Nanobody substitutions against a DUF4351 protein from Eisenbergiella

The target is a DUF4351 domain-containing protein from Eisenbergiella, and the sequence used may be just one domain of it.

Target sequence: MSIFEYNEEEEMRKLREGEREIWEKRGKAKGKAEDLLLILEFRWTVPGWLKERIFQEADALQLESWMKAAMSAGTMKDFLEKTGLSET

Starting nanobody (VHH), 120 residues: DVQLVESGGGLVQAGGSLGLSCAASGTTSTNYMAGWYRQAPGKQREMVATSLSSGLLIYADSAKGRFTISRDNAKNTVYLQMNSLKPEDTAVYYCNYIIRYGDRPAEEYWGQGTQVTVSS

Modelled complex:
Amino acid sequence: MSIFEYNEEEEMRKLREGEREIWEKRGKAKGKAEDLLLILEFRWTVPGWLKERIFQEADALQLESWMKAAMSAGTMKDFLEKTGLSET
Amino acid sequence: DVQLVESGGGLVQAGGSLGLSCAASGTTSTNYMAGWYRQAPGKQREMVATSLSSGLLIYADSAKGRFTISRDNAKNTVYLQMNSLKPEDTAVYYCNYIIRYGDRPAEEYWGQGTQVTVSS
């Protein structure tokens, strides 16, 4: 097995590992987005722009922060103020 | 009329354990979000743990690994098992139910609170 063949195999391995990490992040964020919507929709009417923004968010830590805000907020308006979310 | 009956509070030494329970009477709905909040003197009320009817469990960072929320839908009761208690856990603990009745807006109910005191 040549040095160049080893380098190609390693590069393909790195690409596959990178893809796995991306898919894991997307799945984690999608799960958190669904959880956040369950919390919000249980209590309030959620506008369509907010649903769209939540599902566009790829950072699960950001979504966790929004979930904490949703649990501490008294109204949808309070939630939007705490998170800084707005229709653009 | 929905009524919440809390039990299980008290005085315990640091490192000890307590179990809280909160039963909701006057409703047949199992579609509820229920859990526990706490308020220490001079602090704002904060969420400790919440259970959604979907099966989702939410814990405050301070509770993770030490507290366990569970529910018994047949009894409309939510439980909080608190282990490895610290003096910082001293607070009045309130149960909270948010109950949905079909497509109507959810209704929120609070318990009277139960004191938990953790001595060093």
């Amino acid at each position: 097995m040549s040095i160049f063949e080893y380098n190609e195999e390693e590069e393909m391995r790195k690409l596959r590992e990178g893809e796995r990490e991306i898919w894991e992040k997307r799945g984690k964020a999608k799960g958190k987005a669904e959880d956040l919507l369950l919390i919000l929709e249980f209590r309030w009417t959620v506008p369509g722009w907010l649903k769209e923004r939540i599902f566009q968010e790829a950072d699960a830590l950001q979504l966790e922060s929004w979930m904490k805000a949703a649990m501490s907020a008294g109204t949808m308006k309070d939630f939007l103020e705490k998170t800084g979310l707005s229709e653009t | 009329d929905v009524q919440l009956v809390e039990s299980g509070g008290g005085l315990v030494q640091a490192g000890g354990s307590l179990g809280l329970s909160c039963a909701a009477s006057g409703t047949t709905s199992t579609n509820y979000m229920a859990g526990w909040y706490r308020q220490a003197p001079g602090k704002q009320r904060e969420m400790v743990a919440t259970s959604l009817s979907s099966g989702l469990l939410i814990y405050a960072d301070s509770a993770k690994g030490r507290f366990t929320i569970s529910r018994d839908n047949a009894k409309n009761t939510v439980y909080l098992q608190m282990n490895s208690l610290k003096p910082e856990d001293t607070a009045v603990y309130y149960c909270n139910y948010i109950i949905r009745y079909g497509d109507r807006p959810a209704e929120e109910y609070w318990g009277q609170g139960t004191q938990v005191t953790v001595s060093s």

The site is helical. It combines the hydrophobic target residues L38, I39, F42, M67 and M71 with the polar or charged D35, E41, R43, E64, K68 and S72. Nanobody positions are numbered sequentially, with no antibody scheme. Every structure and outcome described here is computed rather than measured.

Each design is built on and compared with the best so far, called the template, which at first is the starting nanobody. All substitutions are in the binder.

1. I99N with R100K is predicted to weaken binding. In CDR3, R100 packs against target F42 and hydrogen-bonds to the backbone of target E41. K100 keeps the packing but lacks that bond here, while binder M33 gains contact with target I39. Position 99 has no lasting target contact as either residue. The missing bond may matter, but so may a polar asparagine's effect on the loop. The template stays.

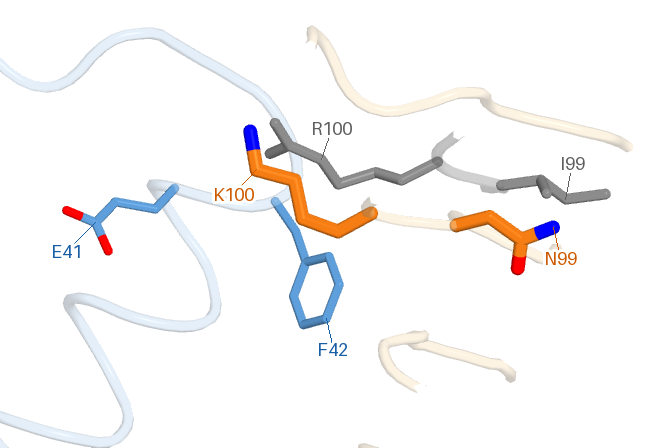
R100K and I99N with target E41 and F42; old side chains are gray, new ones orange and target residues blue. Throughout, dashed lines are the polar contacts of just the one model drawn; the text follows the consensus of the predictions, so the two can differ.

2. Once S53I and R100M are in the sequence, predicted affinity is lower. S53 in CDR2 only grazes target F42, and isoleucine adds bulk there. Methionine cannot replace the hydrogen bond from R100 to the target backbone. The variant has no reliable pose, so either explanation is tentative. Neither substitution is kept.

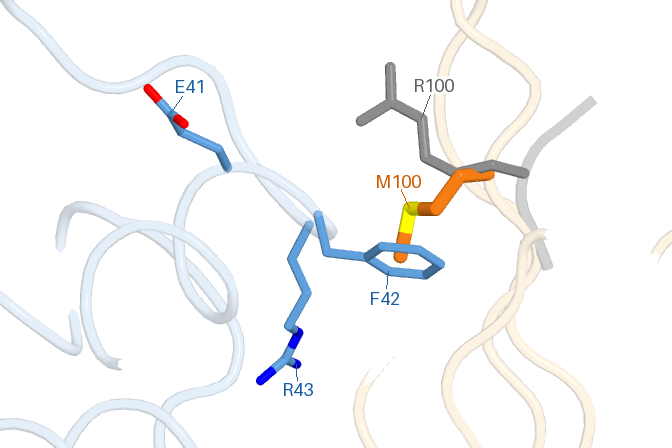
R100M near target E41, F42 and R43, with the variant laid onto the earlier design's pose.

3. On this prediction, I99Y and R100W would make binding weaker. They put neighboring aromatics into CDR3, replacing an isoleucine with no steady target contact and the flexible arginine that reaches target E41 and F42. The rings may be hard to accommodate, but the pose is too uncertain to tell. The template stays.

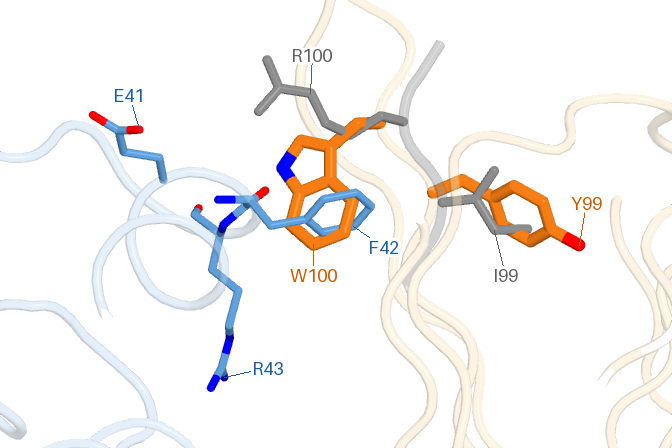
R100W and I99Y near target E41, F42 and R43, with the variant laid onto the earlier design's pose.

4. When introduced together, M33V and I99T greatly impair modelled binding. M33 in CDR1 lies against target F42, R43 and M71, whereas I99 has no regular contact. Valine may be too short to fill this central space, although the variant cannot be placed confidently and T99 may share the blame. Both are dropped.

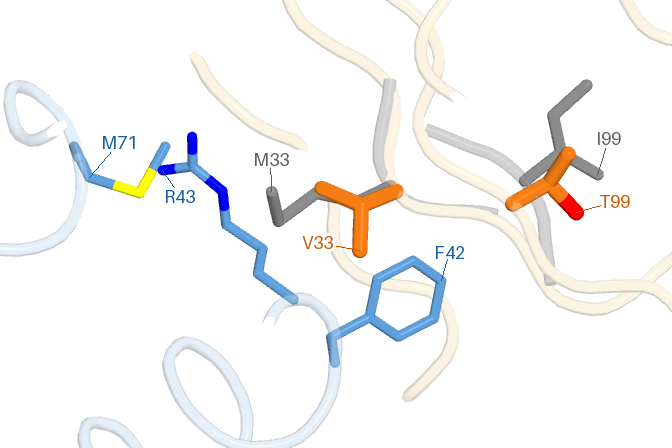
M33V and I99T near target F42, R43 and M71, with the variant laid onto the earlier design's pose.

5. The Y32L, L52I variant should bind about as well as the template. CDR1 position 32 only brushes target F42, before and after. In CDR2, L52 packs against target L38 and I39, while I52 meets I39 and F42, and binder L56 takes up the L38 contact. Hydrophobic coverage seems to be redistributed with little net effect. The template stays.

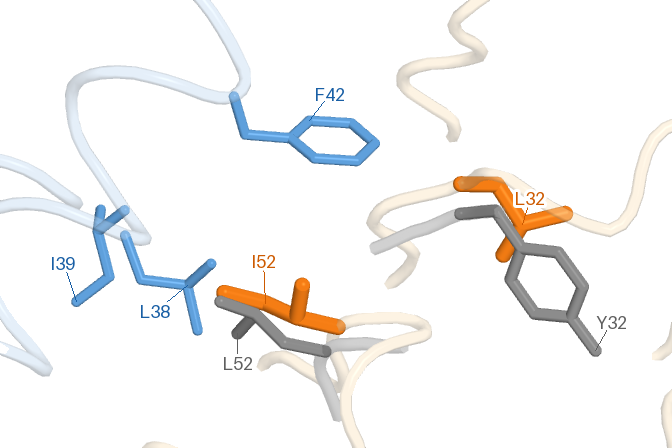
L52I and Y32L with target L38, I39 and F42.

6. Consider L56I with R100T. Relative to the template, predicted affinity is lowered. L56 in CDR2 rests against target D35 and I39, and isoleucine moves its branch closer to the backbone. Threonine probably lacks the reach of R100 toward target E41 and F42. With no dependable pose, the cause remains open. Neither is kept.

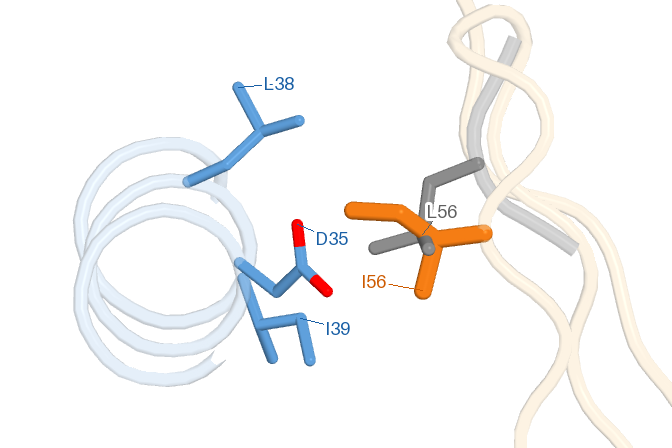
L56I with target D35, L38 and I39.

7. S54N with R100K is predicted to strengthen binding. S54 in CDR2 hardly reaches target L38, whereas the larger N54 packs against it. K100 again holds target F42 without the E41 backbone bond. Since R100K also appears in design 1, the different outcome plausibly reflects its partner substitution, though none is tested alone. This design becomes the template.

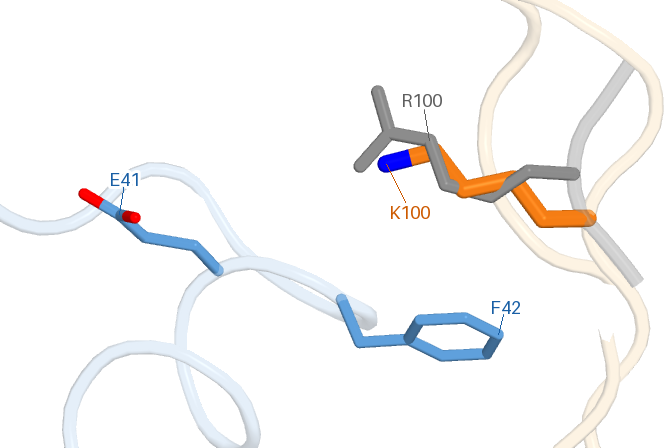
R100K with target E41 and F42.

8. With N31Y and T50I in the sequence, expected affinity is much lower. N31 in CDR1 packs against target F42, and T50 in CDR2 against target M71. Both replacements are larger and could crowd these contacts, but there is no trustworthy pose to confirm it. The template stays.

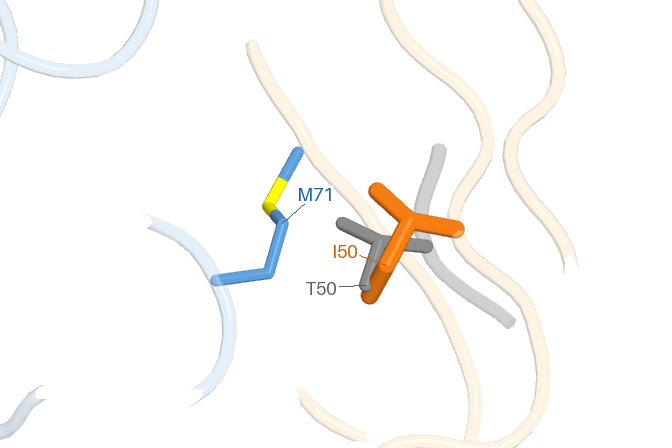
T50I with target M71.

9. On this prediction, N31Y and L56K would leave binding about the same. Y31 packs against target F42, as N31 does. K56 keeps the leucine's contact with target D35 and adds a salt bridge to it. Binder M33 also gains target I39, and binder S53 gains F42. These added contacts do not explain the level outcome, though the cost of stripping water from charged groups may offset the bridge. The template stays.

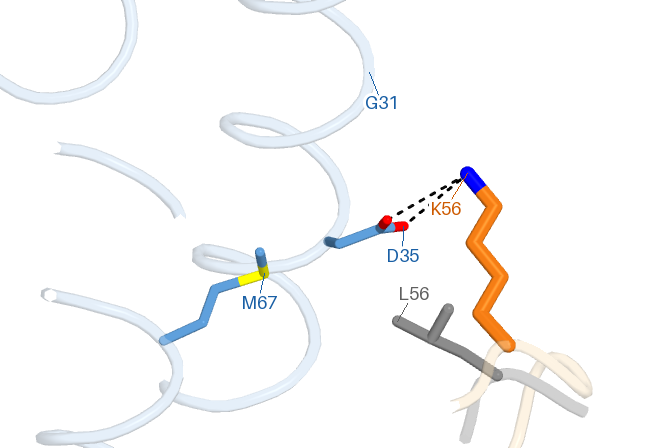
L56K with target G31, D35 and M67.

10. Introduced into the template, N31Y and T50L severely impair predicted binding. The residues contacting target F42 and M71 are again enlarged, and again no reliable pose emerges. Because N31Y is tolerated in design 9, suspicion falls on position 50, where both leucine and isoleucine may be too bulky beside M71. Both substitutions are dropped.

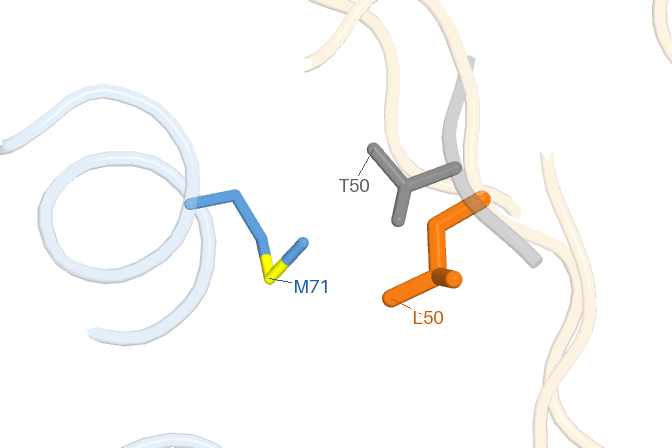
T50L with target M71.

11. The T30I, L52Y variant should bind less tightly than the template. CDR1 position 30 makes no steady target contact in either form. L52 touches target I39, while Y52 spreads over L38, I39 and F42, and binder L56 gains I39. However, binder N31 loses F42, M33 loses M71, and framework Y37 loses a hydrogen bond that it makes to the M71 backbone in the template. The ring may gain local packing by displacing the rest of the binder. The template stays.

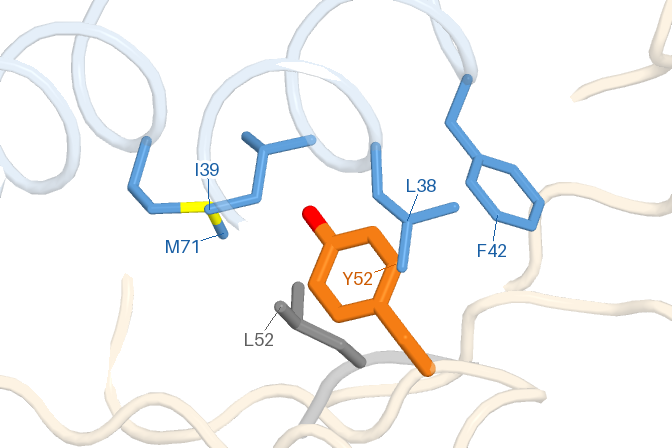
L52Y with target L38, I39, F42 and M71.

12. Consider N54Q with L56Y. Computed affinity falls relative to the template. Q54 gives up the asparagine's packing against target L38. Where L56 packs against target D35, Y56 hydrogen-bonds to it and packs against L38, and binder I58 also meets D35. Elsewhere, binder N31 loses F42 and Y37 loses its M71 bond. Framework D61 loses its salt bridge with target K68 and sits near the like-charged E64. This suggests a shifted pose that costs more than it gains. Neither substitution is kept.

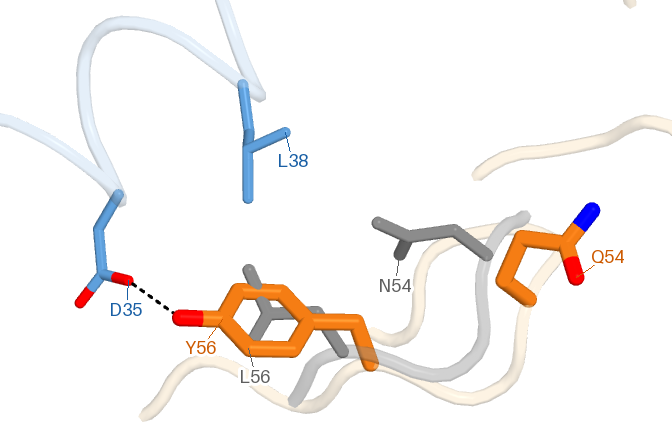
L56Y and N54Q with target D35 and L38, with the old binder laid onto the new pose.

13. T50V with N54Y leaves predicted binding essentially unchanged. V50 keeps the contact with target M71, and Y54 the one with target L38. Valine is close to threonine in size, which supports the inference that position 50 is limited by space and can do without its hydroxyl. Position 54 appears to have room for a ring. The template stays.

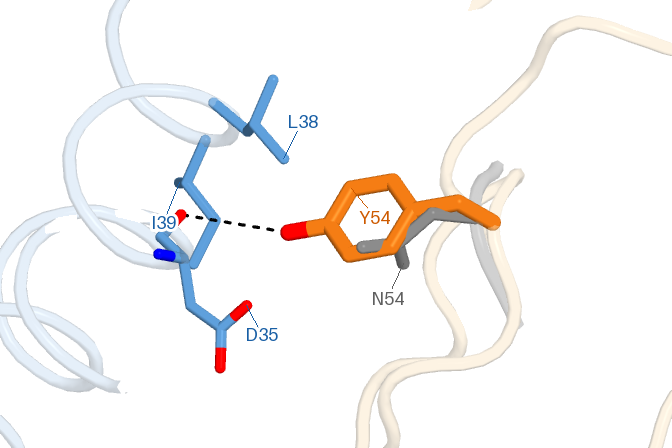
N54Y with target D35, L38 and I39.

14. Once M33I and S53G are in the sequence, predicted affinity is higher. I33 packs against target F42 and M71, as M33 does in the template. G53 gives up the serine's faint contact with F42, and framework M47 gains packing against target K68. Isoleucine, less flexible than methionine and larger than valine, may fit the space well, or glycine may let CDR2 settle. Their contributions cannot be separated. This design becomes the template.

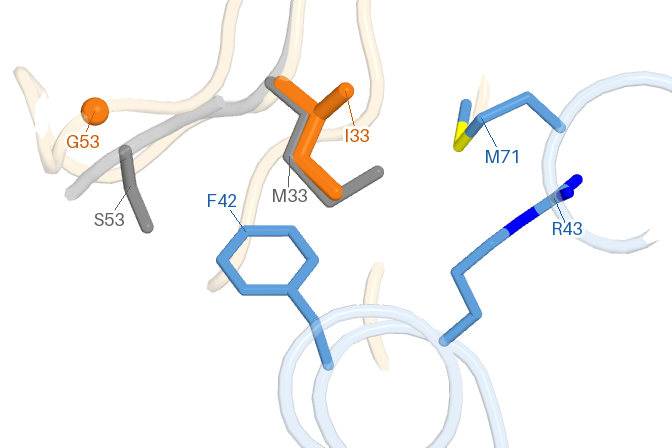
M33I and S53G with target F42, R43 and M71.

15. On this prediction, L52V and Y101R would make binding stronger. V52 retains the leucine's contact with target I39 using a smaller side chain. CDR3 position 101 has no persistent target contact as tyrosine or arginine. The contacts do not explain the gain. Both substitutions enter the template.

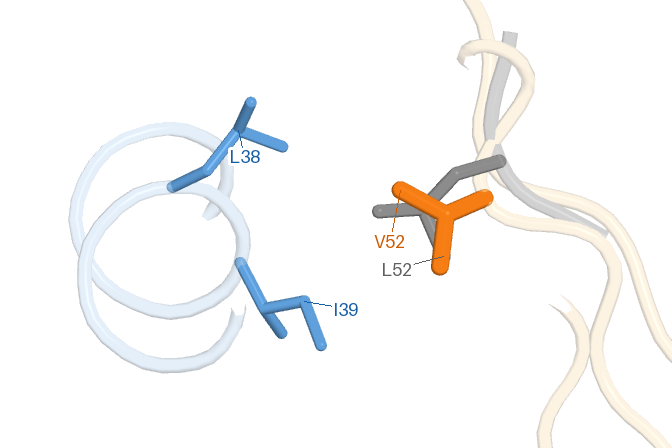
L52V with target L38 and I39.

16. When introduced into this binder, I33Y and I98V greatly impair modelled binding. Y33 keeps target F42 and M71, adds packing against I39, and hydrogen-bonds to the backbone of L38 and I39. In CDR3, V98 contacts target F42 and R43, as I98 does. Binder I58 gains M71, but V52 loses I39 and M47 loses K68. The ring may wedge its neighbors away, although the smaller V98 could also contribute. The template stays.

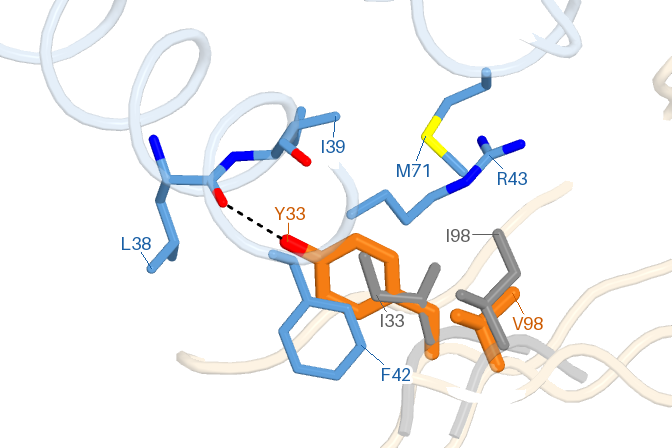
I33Y and I98V with target L38, I39, F42, R43 and M71.

The best overall is design 15, which carries M33I, L52V, S53G, S54N, R100K and Y101R. It is predicted to bind far better than the starting nanobody, and its interface is modelled with confidence.

Final sequence: DVQLVESGGGLVQAGGSLGLSCAASGTTSTNYIAGWYRQAPGKQREMVATSVGNGLLIYADSAKGRFTISRDNAKNTVYLQMNSLKPEDTAVYYCNYIIKRGDRPAEEYWGQGTQVTVSS

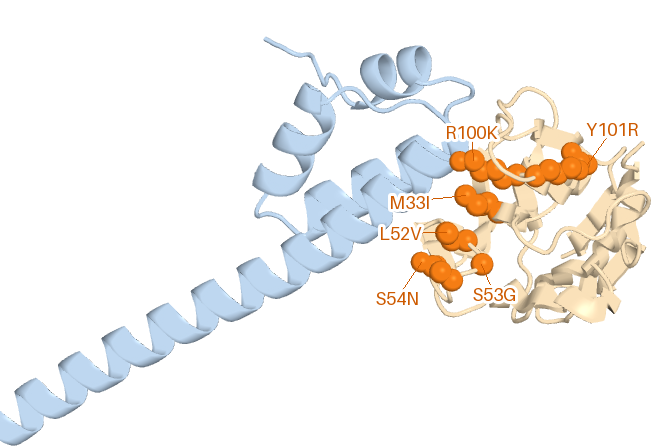
The final complex, with the target pale blue, the binder pale orange and side chains that differ from the start as orange spheres.

The predictions favor compact, mostly hydrophobic packing around target F42, M71 and I39. Binder N31, I33, I98, K100 and A106 surround F42, while I33 and T50 meet M71, and V52 meets I39. Position 33 suits isoleucine or methionine, position 50 threonine or valine, and position 52 a modest aliphatic side chain. Against target D35, position 56 accepts leucine or lysine. Position 100 appears to need a long, basic residue, and in the final model K100 does hydrogen-bond to the E41 backbone.

Polar contacts complete the modelled interface. Binder Y37 bonds to the M71 backbone, and binder D61, K64 and E108 form salt bridges with target K68, E64 and R43, respectively, although K64 also lies near the like-charged K68.

Bearing in mind that every substitution is tested in a pair, the predictions argue against valine or tyrosine at 33, leucine or isoleucine at 50, tyrosine at 52 and uncharged residues at 100. They also argue against adding local contacts at the expense of those elsewhere in the interface.